The target is cytochrome c oxidase assembly factor 6 homolog, from Arthropoda.

Target sequence: MSFPNKKARQACWRARDNYWLCLDQNQDEVSPCEAMRDIFEKMCPSTWVKHFDRKRDYEKFKNKILNEGIDPLDTRENK

Starting nanobody, numbered sequentially along the chain: EVQLVESGGGLVQAGGSLRLSCAASGFTGPVGATDWYRQAPGKQRVVVASIYSDGSIDYSNSVKGRFTISRDNAKNTVYLQMNSLKPEDTAVYYCAAIEEIGPKVYALYWGQGTQVTVSS

The predicted pose of the binder on its target:
């Protein structure tokens, strides 16, 4: 996974951060964040989009466990 | 039963190196990520390195350039190579793994931890 230059990488990461901020403000609902999602997909290579989507899912799950003390074997809480 | 077993901790002088291992067994679904965390006395457990199923890797800024995470799929083992160790790296190091057990449904497993002590 690579970028053609530093500016392209920075544009992708900025678009990711804007999209993630929108999700944070909208309880992870995508529909109010469609415009930010579209920019994120345009600015980032598809392999990076997949990587960042998985990373966000895992980070949200891990933070919920660490902050709420949920048993690691409890599998019922992810929506 | 899923088990993660850390090994390779110990006492080392500042500037030295250690290699931690996390041997995994018992997963029934895909493992999406394996992380190394550390917990210093009186501090919260924090992630220092992550390796994802697609081979992508993240490091915390405090260890970037000094630590290397890697995976040997044949041995079902994830490693943390720790170079240029500093006293502030002293902590219990835990491996953790995320299993995908259904669509958007995850389980998190922890190893027992291995102590790393870096003397000045």
């Amino acid at each position: 996974m690579s970028f053609p230059n530093k500016k392209a990488r920075q544009a992708c990461w900025r678009a990711r951060d804007n999209y993630w901020l929108c999700l944070d403000q909208n309880q992870d609902e995508v529909s109010p964040c469609e415009a930010m999602r579209d920019i994120f997909e345009k600015m980032c290579p598809s392999t990076w989009v997949k990587h960042f989507d998985r990373k966000r899912d895992y980070e949200k799950f891990k933070n919920k466990i660490l902050n709420e003390g949920i048993d690691p074997l409890d599998t019922r809480e992810n929506k | 039963e899923v088990q993660l077993v850390e090994s390779g901790g110990g006492l080392v002088q500042a500037g030295g190196s250690l290699r931690l291992s996390c041997a995994a067994s018992g997963f029934t679904g895909p493992v999406g990520a394996t992380d190394w965390y550390r917990q210093a006395p009186g501090k919260q457990r924090v992630v220092v390195a992550s390796i994802y199923s697609d081979g992508s890797i993240d490091y915390s800024n405090s260890v970037k350039g000094r630590f290397t995470i890697s995976r040997d799929n044949a041995k079902n083992t994830v490693y943390l190579q720790m170079n240029s160790l500093k006293p502030e790296d002293t902590a219990v190091y835990y491996c953790a793994a995320i299993e995908e057990i259904g669509p958007k449904v995850y389980a998190l497993y922890w190893g027992q931890g291995t102590q790393v002590t870096v003397s000045s």

All structures and effects of sequence changes described here are computed predictions, not measurements.

## Mutant 1

Problem: Is a binder carrying D54S in CDR2 and A107I in CDR3 predicted to improve on the start?

Solution: Yes, and it becomes the incumbent, the best design so far and the basis for further replacements. Both old residues only graze the target. Now S54 hydrogen-bonds to target H51 and I107 rests against target E77, although binder S53 loses its hydrogen bond to target R54. Either replacement could explain the gain.

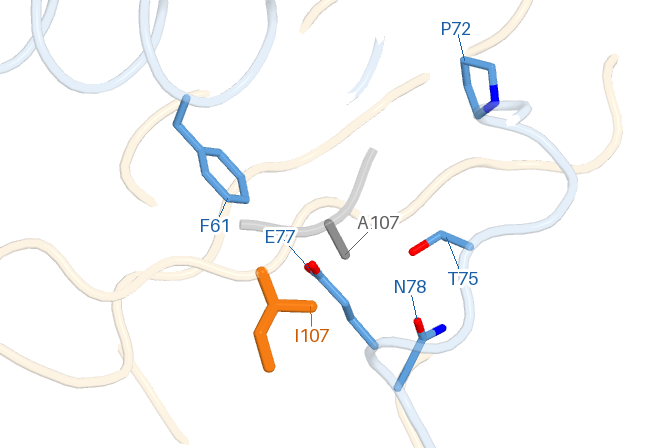
A107I, with the old side chain gray, the new one orange, and target residues including F61, T75 and E77 blue. In every panel, a dashed line is a polar contact in that particular model; the text counts only contacts that most of the models share.

## Mutant 2

Problem: If Y52Q is made in CDR2, does predicted binding suffer?

Solution: Yes, and the incumbent stays. Binder Y52 lies against target H51, K55 and Y58, along one face of a helix. The mutant cannot be placed reliably, but glutamine plausibly lacks the broad ring needed to cover that surface.

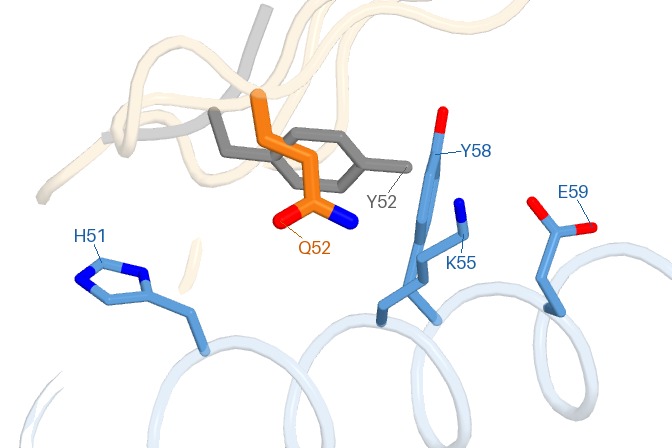
Y52Q beside target H51, K55, Y58 and E59.

## Mutant 3

Problem: What would you anticipate from S54D with I107S?

Solution: A predicted decline, so neither is kept. Binder D54 retains the hydrogen bond to target H51 and adds packing there, while S107 gives up target E77 and the binder shifts position. These contacts do not single out a cause.

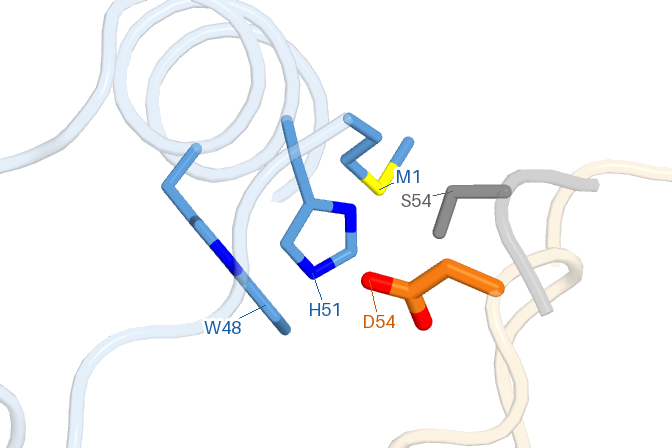
S54D near target M1, W48 and H51.

## Mutant 4

Problem: A colleague expects G32D with D35T, both in CDR1, to weaken binding. Does the prediction agree?

Solution: Yes, by a wide margin. In the incumbent, G32 skims target Y58 and D35 forms a salt bridge with target K62. No dependable structure emerges for the mutant. Threonine cannot supply the charge, and aspartate may crowd the space around glycine, so either could be responsible.

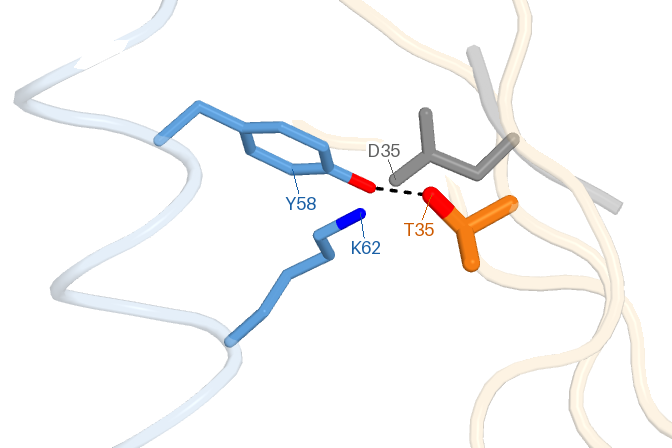
D35T with target Y58 and K62.

## Mutant 5

Problem: Does I107S alone leave the target more firmly bound in the model?

Solution: No, about as firmly, and the incumbent stands. Packing against target E77 disappears, while binder Y52 gains a hydrogen bond to target E59 and binder S54 settles against target H51. The decline in mutant 3 therefore seems to involve S54D, alone or in combination.

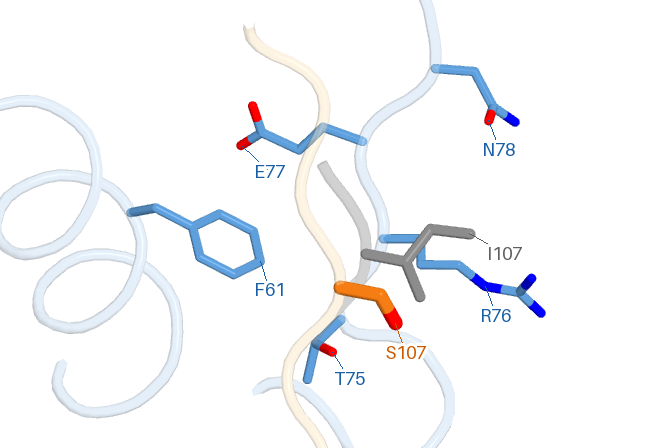
I107S among target F61, T75 and E77.

## Mutant 6

Problem: Which way do Y106I and I107N, together in CDR3, shift predicted affinity?

Solution: Steeply downward, with no trustworthy placement of the binder. The incumbent's Y106 covers target D57, Y58 and F61, and its I107 meets target E77. Since position 107 tolerates serine, losing the aromatic ring is the likelier cause, though it is not tested alone.

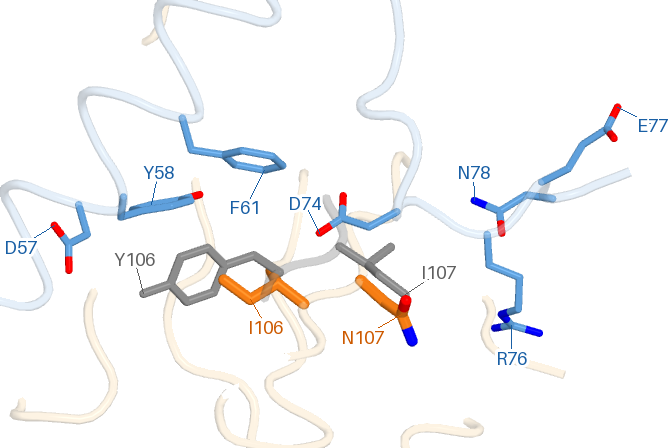
Y106I and I107N with target D57, Y58, F61 and E77.

## Mutant 7

Problem: Is Y52Q combined with L108W in CDR3 predicted to beat the incumbent?

Solution: No, it is a step backward. Binder L108 nestles against target F61, K62 and I65, but where tryptophan would sit is uncertain. Y52Q already hurts alone, so we learn only that the larger side chain does not rescue it.

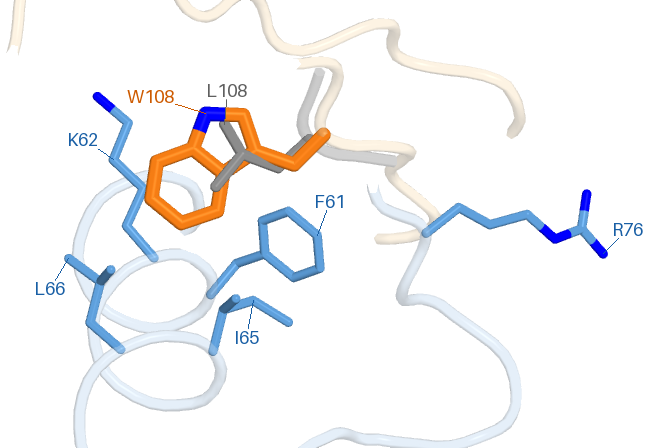
L108W beside target F61, K62, I65 and L66.

## Mutant 8

Problem: Would modelled binding suffer with G32A and S54D?

Solution: Yes, it would. The incumbent's G32 lies at the edge of target Y58, and its S54 hydrogen-bonds to target H51. Alanine might restrict a loop shape that glycine allows, but without a reliable structure or a separate test, the cause stays open.

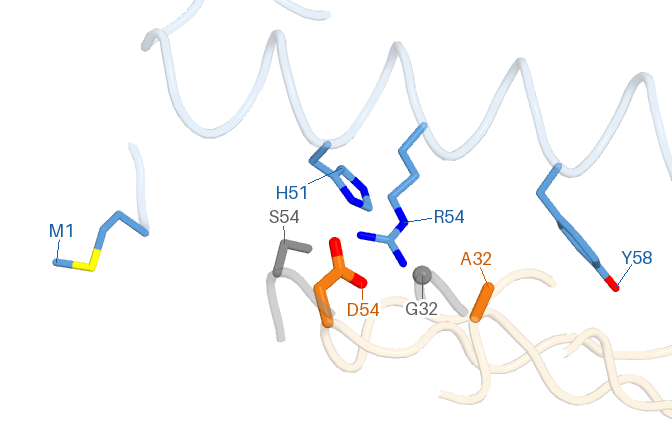
S54D and G32A near target H51, R54 and Y58.

## Mutant 9

Problem: What outcome would you expect from A33T in CDR1 together with I107Y?

Solution: A large predicted decline. Binder A33 touches target Y58, and binder I107 touches target E77; the mutant's contacts cannot be assigned. Threonine's hydroxyl may suit the aromatic neighbour poorly, or tyrosine may be too bulky at 107.

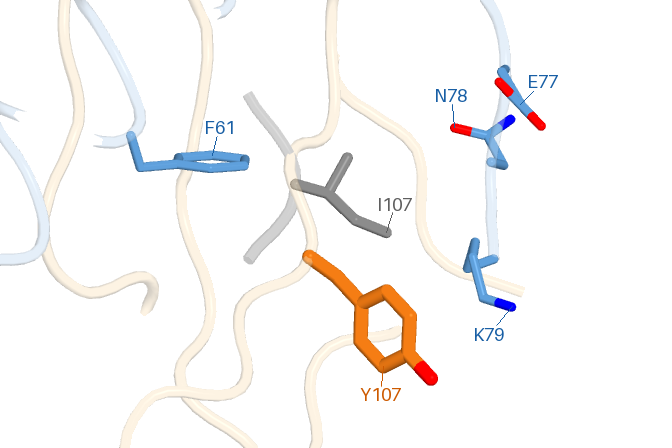
I107Y with target F61, E77, N78 and K79.

## Mutant 10

Problem: Is it true, as a colleague thinks, that L108G is predicted to bind more poorly than the incumbent?

Solution: Yes. Leucine's packing against target F61, K62 and I65 dwindles to glancing contacts, and binder S56 stops packing against target H51. New contacts from binder D35 to target K62 and binder Y52 to target E59 apparently cannot replace the lost hydrophobic surface.

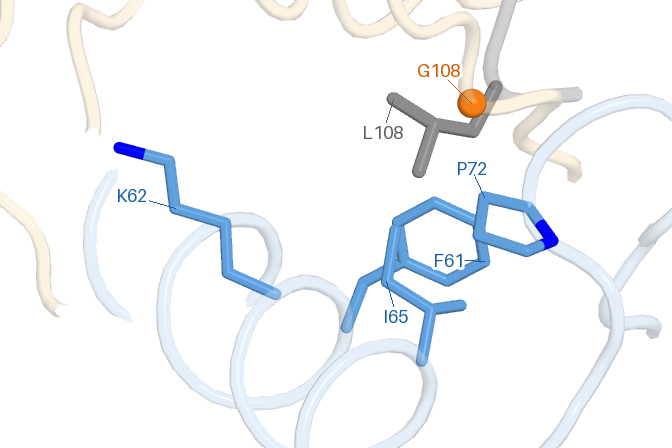
L108G beside target F61, K62, I65 and P72.

## Mutant 11

Problem: Is the target expected to be held more firmly after I107H?

Solution: No, about as firmly, so I107 stays. Histidine loses the contact with target E77 and only brushes target F61, while binder S54 gains packing against target H51. As with serine, the E77 contact looks dispensable.

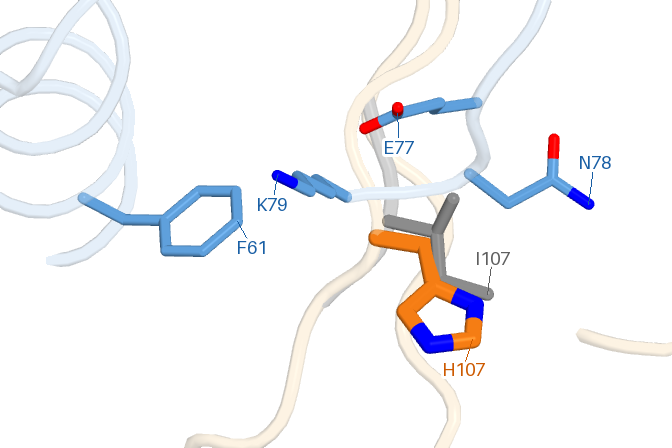
I107H near target F61, E77, N78 and K79.

## Mutant 12

Problem: In which direction do I98F and E100S, both in CDR3, move computed affinity?

Solution: Far downward. The incumbent's I98 fits against target Y58 and F61, and its E100 makes a salt bridge with target R54. The mutant yields no credible arrangement. Phenylalanine may overfill the space, and serine removes the charge, but their effects cannot be separated.

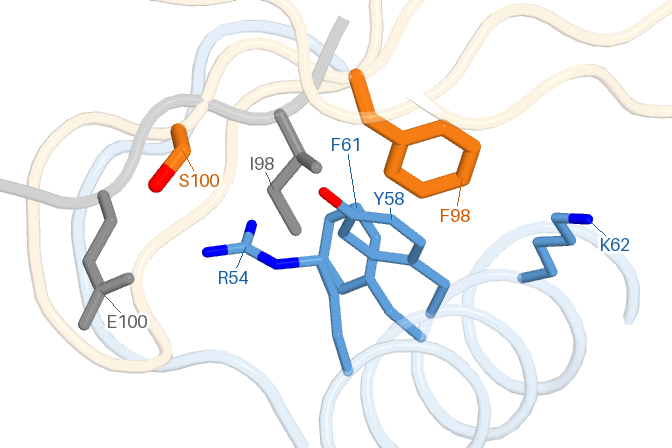
I98F and E100S with target R54, Y58, F61 and K62.

## Mutant 13

Problem: Is S56F, in CDR2, predicted to be an improvement?

Solution: Yes, and this mutant becomes the incumbent. Serine touches and hydrogen-bonds to target H51. Phenylalanine gives up that bond but lies against both W48 and H51 of the target, and the binder shifts. Covering these rings is probably worth more than the polar contact.

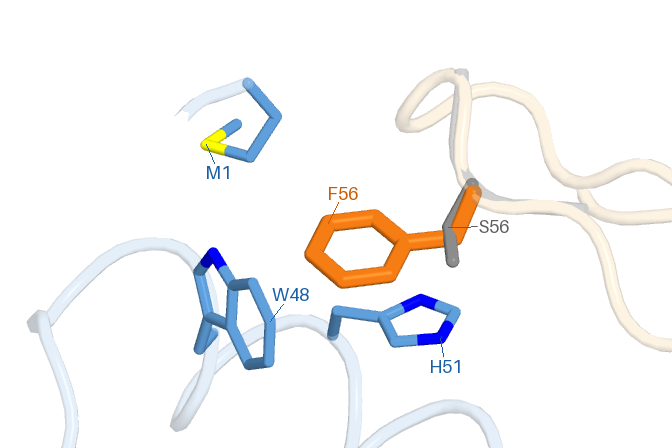
S56F beside target M1, W48 and H51.

## Mutant 14

Problem: If I98Y is made, does predicted binding suffer?

Solution: Yes, severely. Isoleucine contacts target Y58, F61 and K62; tyrosine loses K62, and the binder moves. Binder D35 loses its salt bridge to target K62, and binder S54 its hydrogen bond to target H51. The binder's framework Y37 switches from target L66 to K62. An aromatic ring at 98 seems too large, which also fits mutant 12.

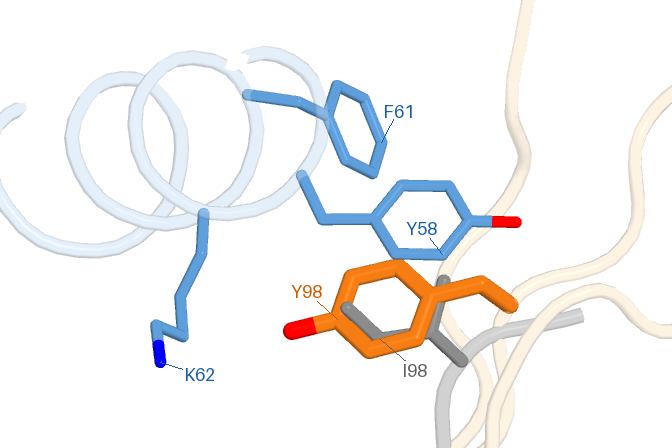
I98Y with target Y58, F61 and K62.

## Mutant 15

Problem: What would you anticipate for binding after I107A?

Solution: Essentially no predicted change, and the incumbent remains. Its I107 now rests on target T75, whereas alanine scarcely reaches target F61 and R76. This hints that D54S drives the gain in mutant 1, although the background here differs.

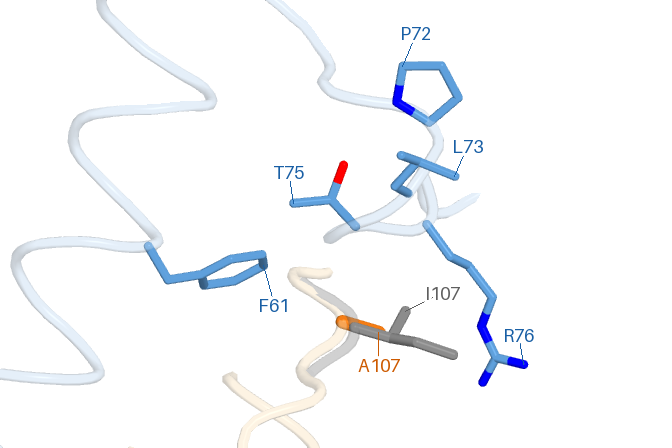
I107A among target F61, T75 and R76.

## Mutant 16

Problem: A colleague suspects that A33V with S54D binds more poorly than the incumbent. Does the prediction agree?

Solution: No, it is predicted to bind more strongly, and both replacements are kept. Valine, like alanine, sits against target Y58, but offers more nonpolar surface. Binder D54 preserves serine's contacts with target H51 and adds a salt bridge to target R54. Either may help. Since S54D also appears in losing mutants, its value may depend on its surroundings.

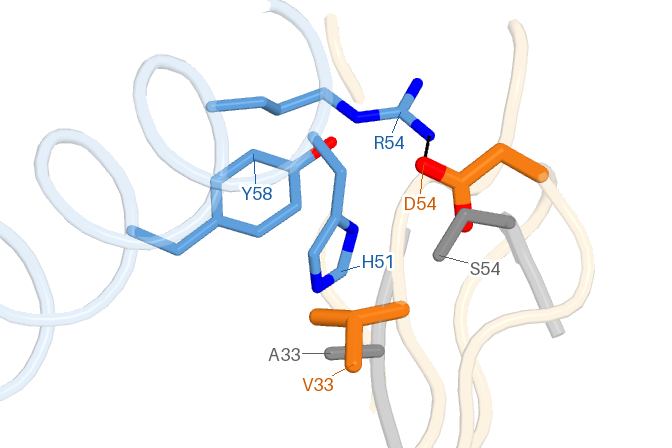
S54D and A33V with target H51, R54 and Y58.

## What the target wants

Mutant 16 is the best design overall and is predicted to be far better than the start. It carries A33V, S56F and A107I, with position 54 back at aspartate.

Final sequence: EVQLVESGGGLVQAGGSLRLSCAASGFTGPVGVTDWYRQAPGKQRVVVASIYSDGFIDYSNSVKGRFTISRDNAKNTVYLQMNSLKPEDTAVYYCAAIEEIGPKVYILYWGQGTQVTVSS

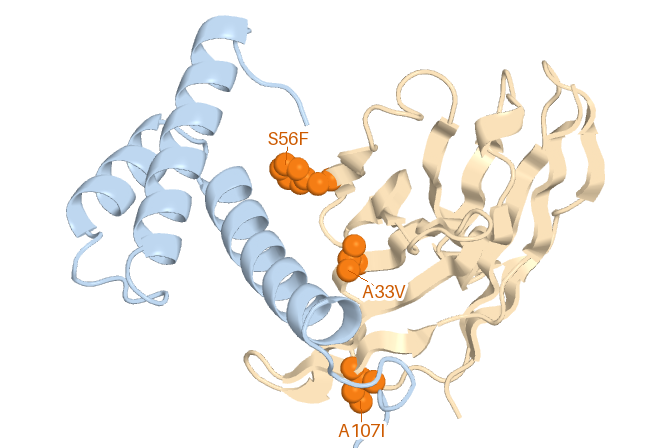
The whole final complex, with the target pale blue, the binder pale orange and side chains that differ from the start as orange spheres.

The predictions favor a binder that covers the aromatic and nonpolar side chains on the target's helical surface. Aromatic residues suit binder positions 52, 56 and probably 106, which together span target W48, H51, Y58 and F61. Aliphatic residues suit the positions near target Y58, F61 and I65: alanine or valine at 33, isoleucine at 98 and leucine at 108.

Around this packing, the predictions favor complementary charges. Binder D35 pairs with target K62, binder D58 with target K55, binder D54 and E100 with target R54, and binder K104 with target D57. None of these pairs is tested alone, and serine also serves at binder position 54.

Binder position 107 is permissive, accepting alanine, serine or histidine with little predicted change. The clearest things to avoid are glutamine at 52, glycine at 108 and an aromatic ring at 98. Paired replacements also suggest caution about changing binder G32, D35, E100 or Y106, or placing threonine at 33.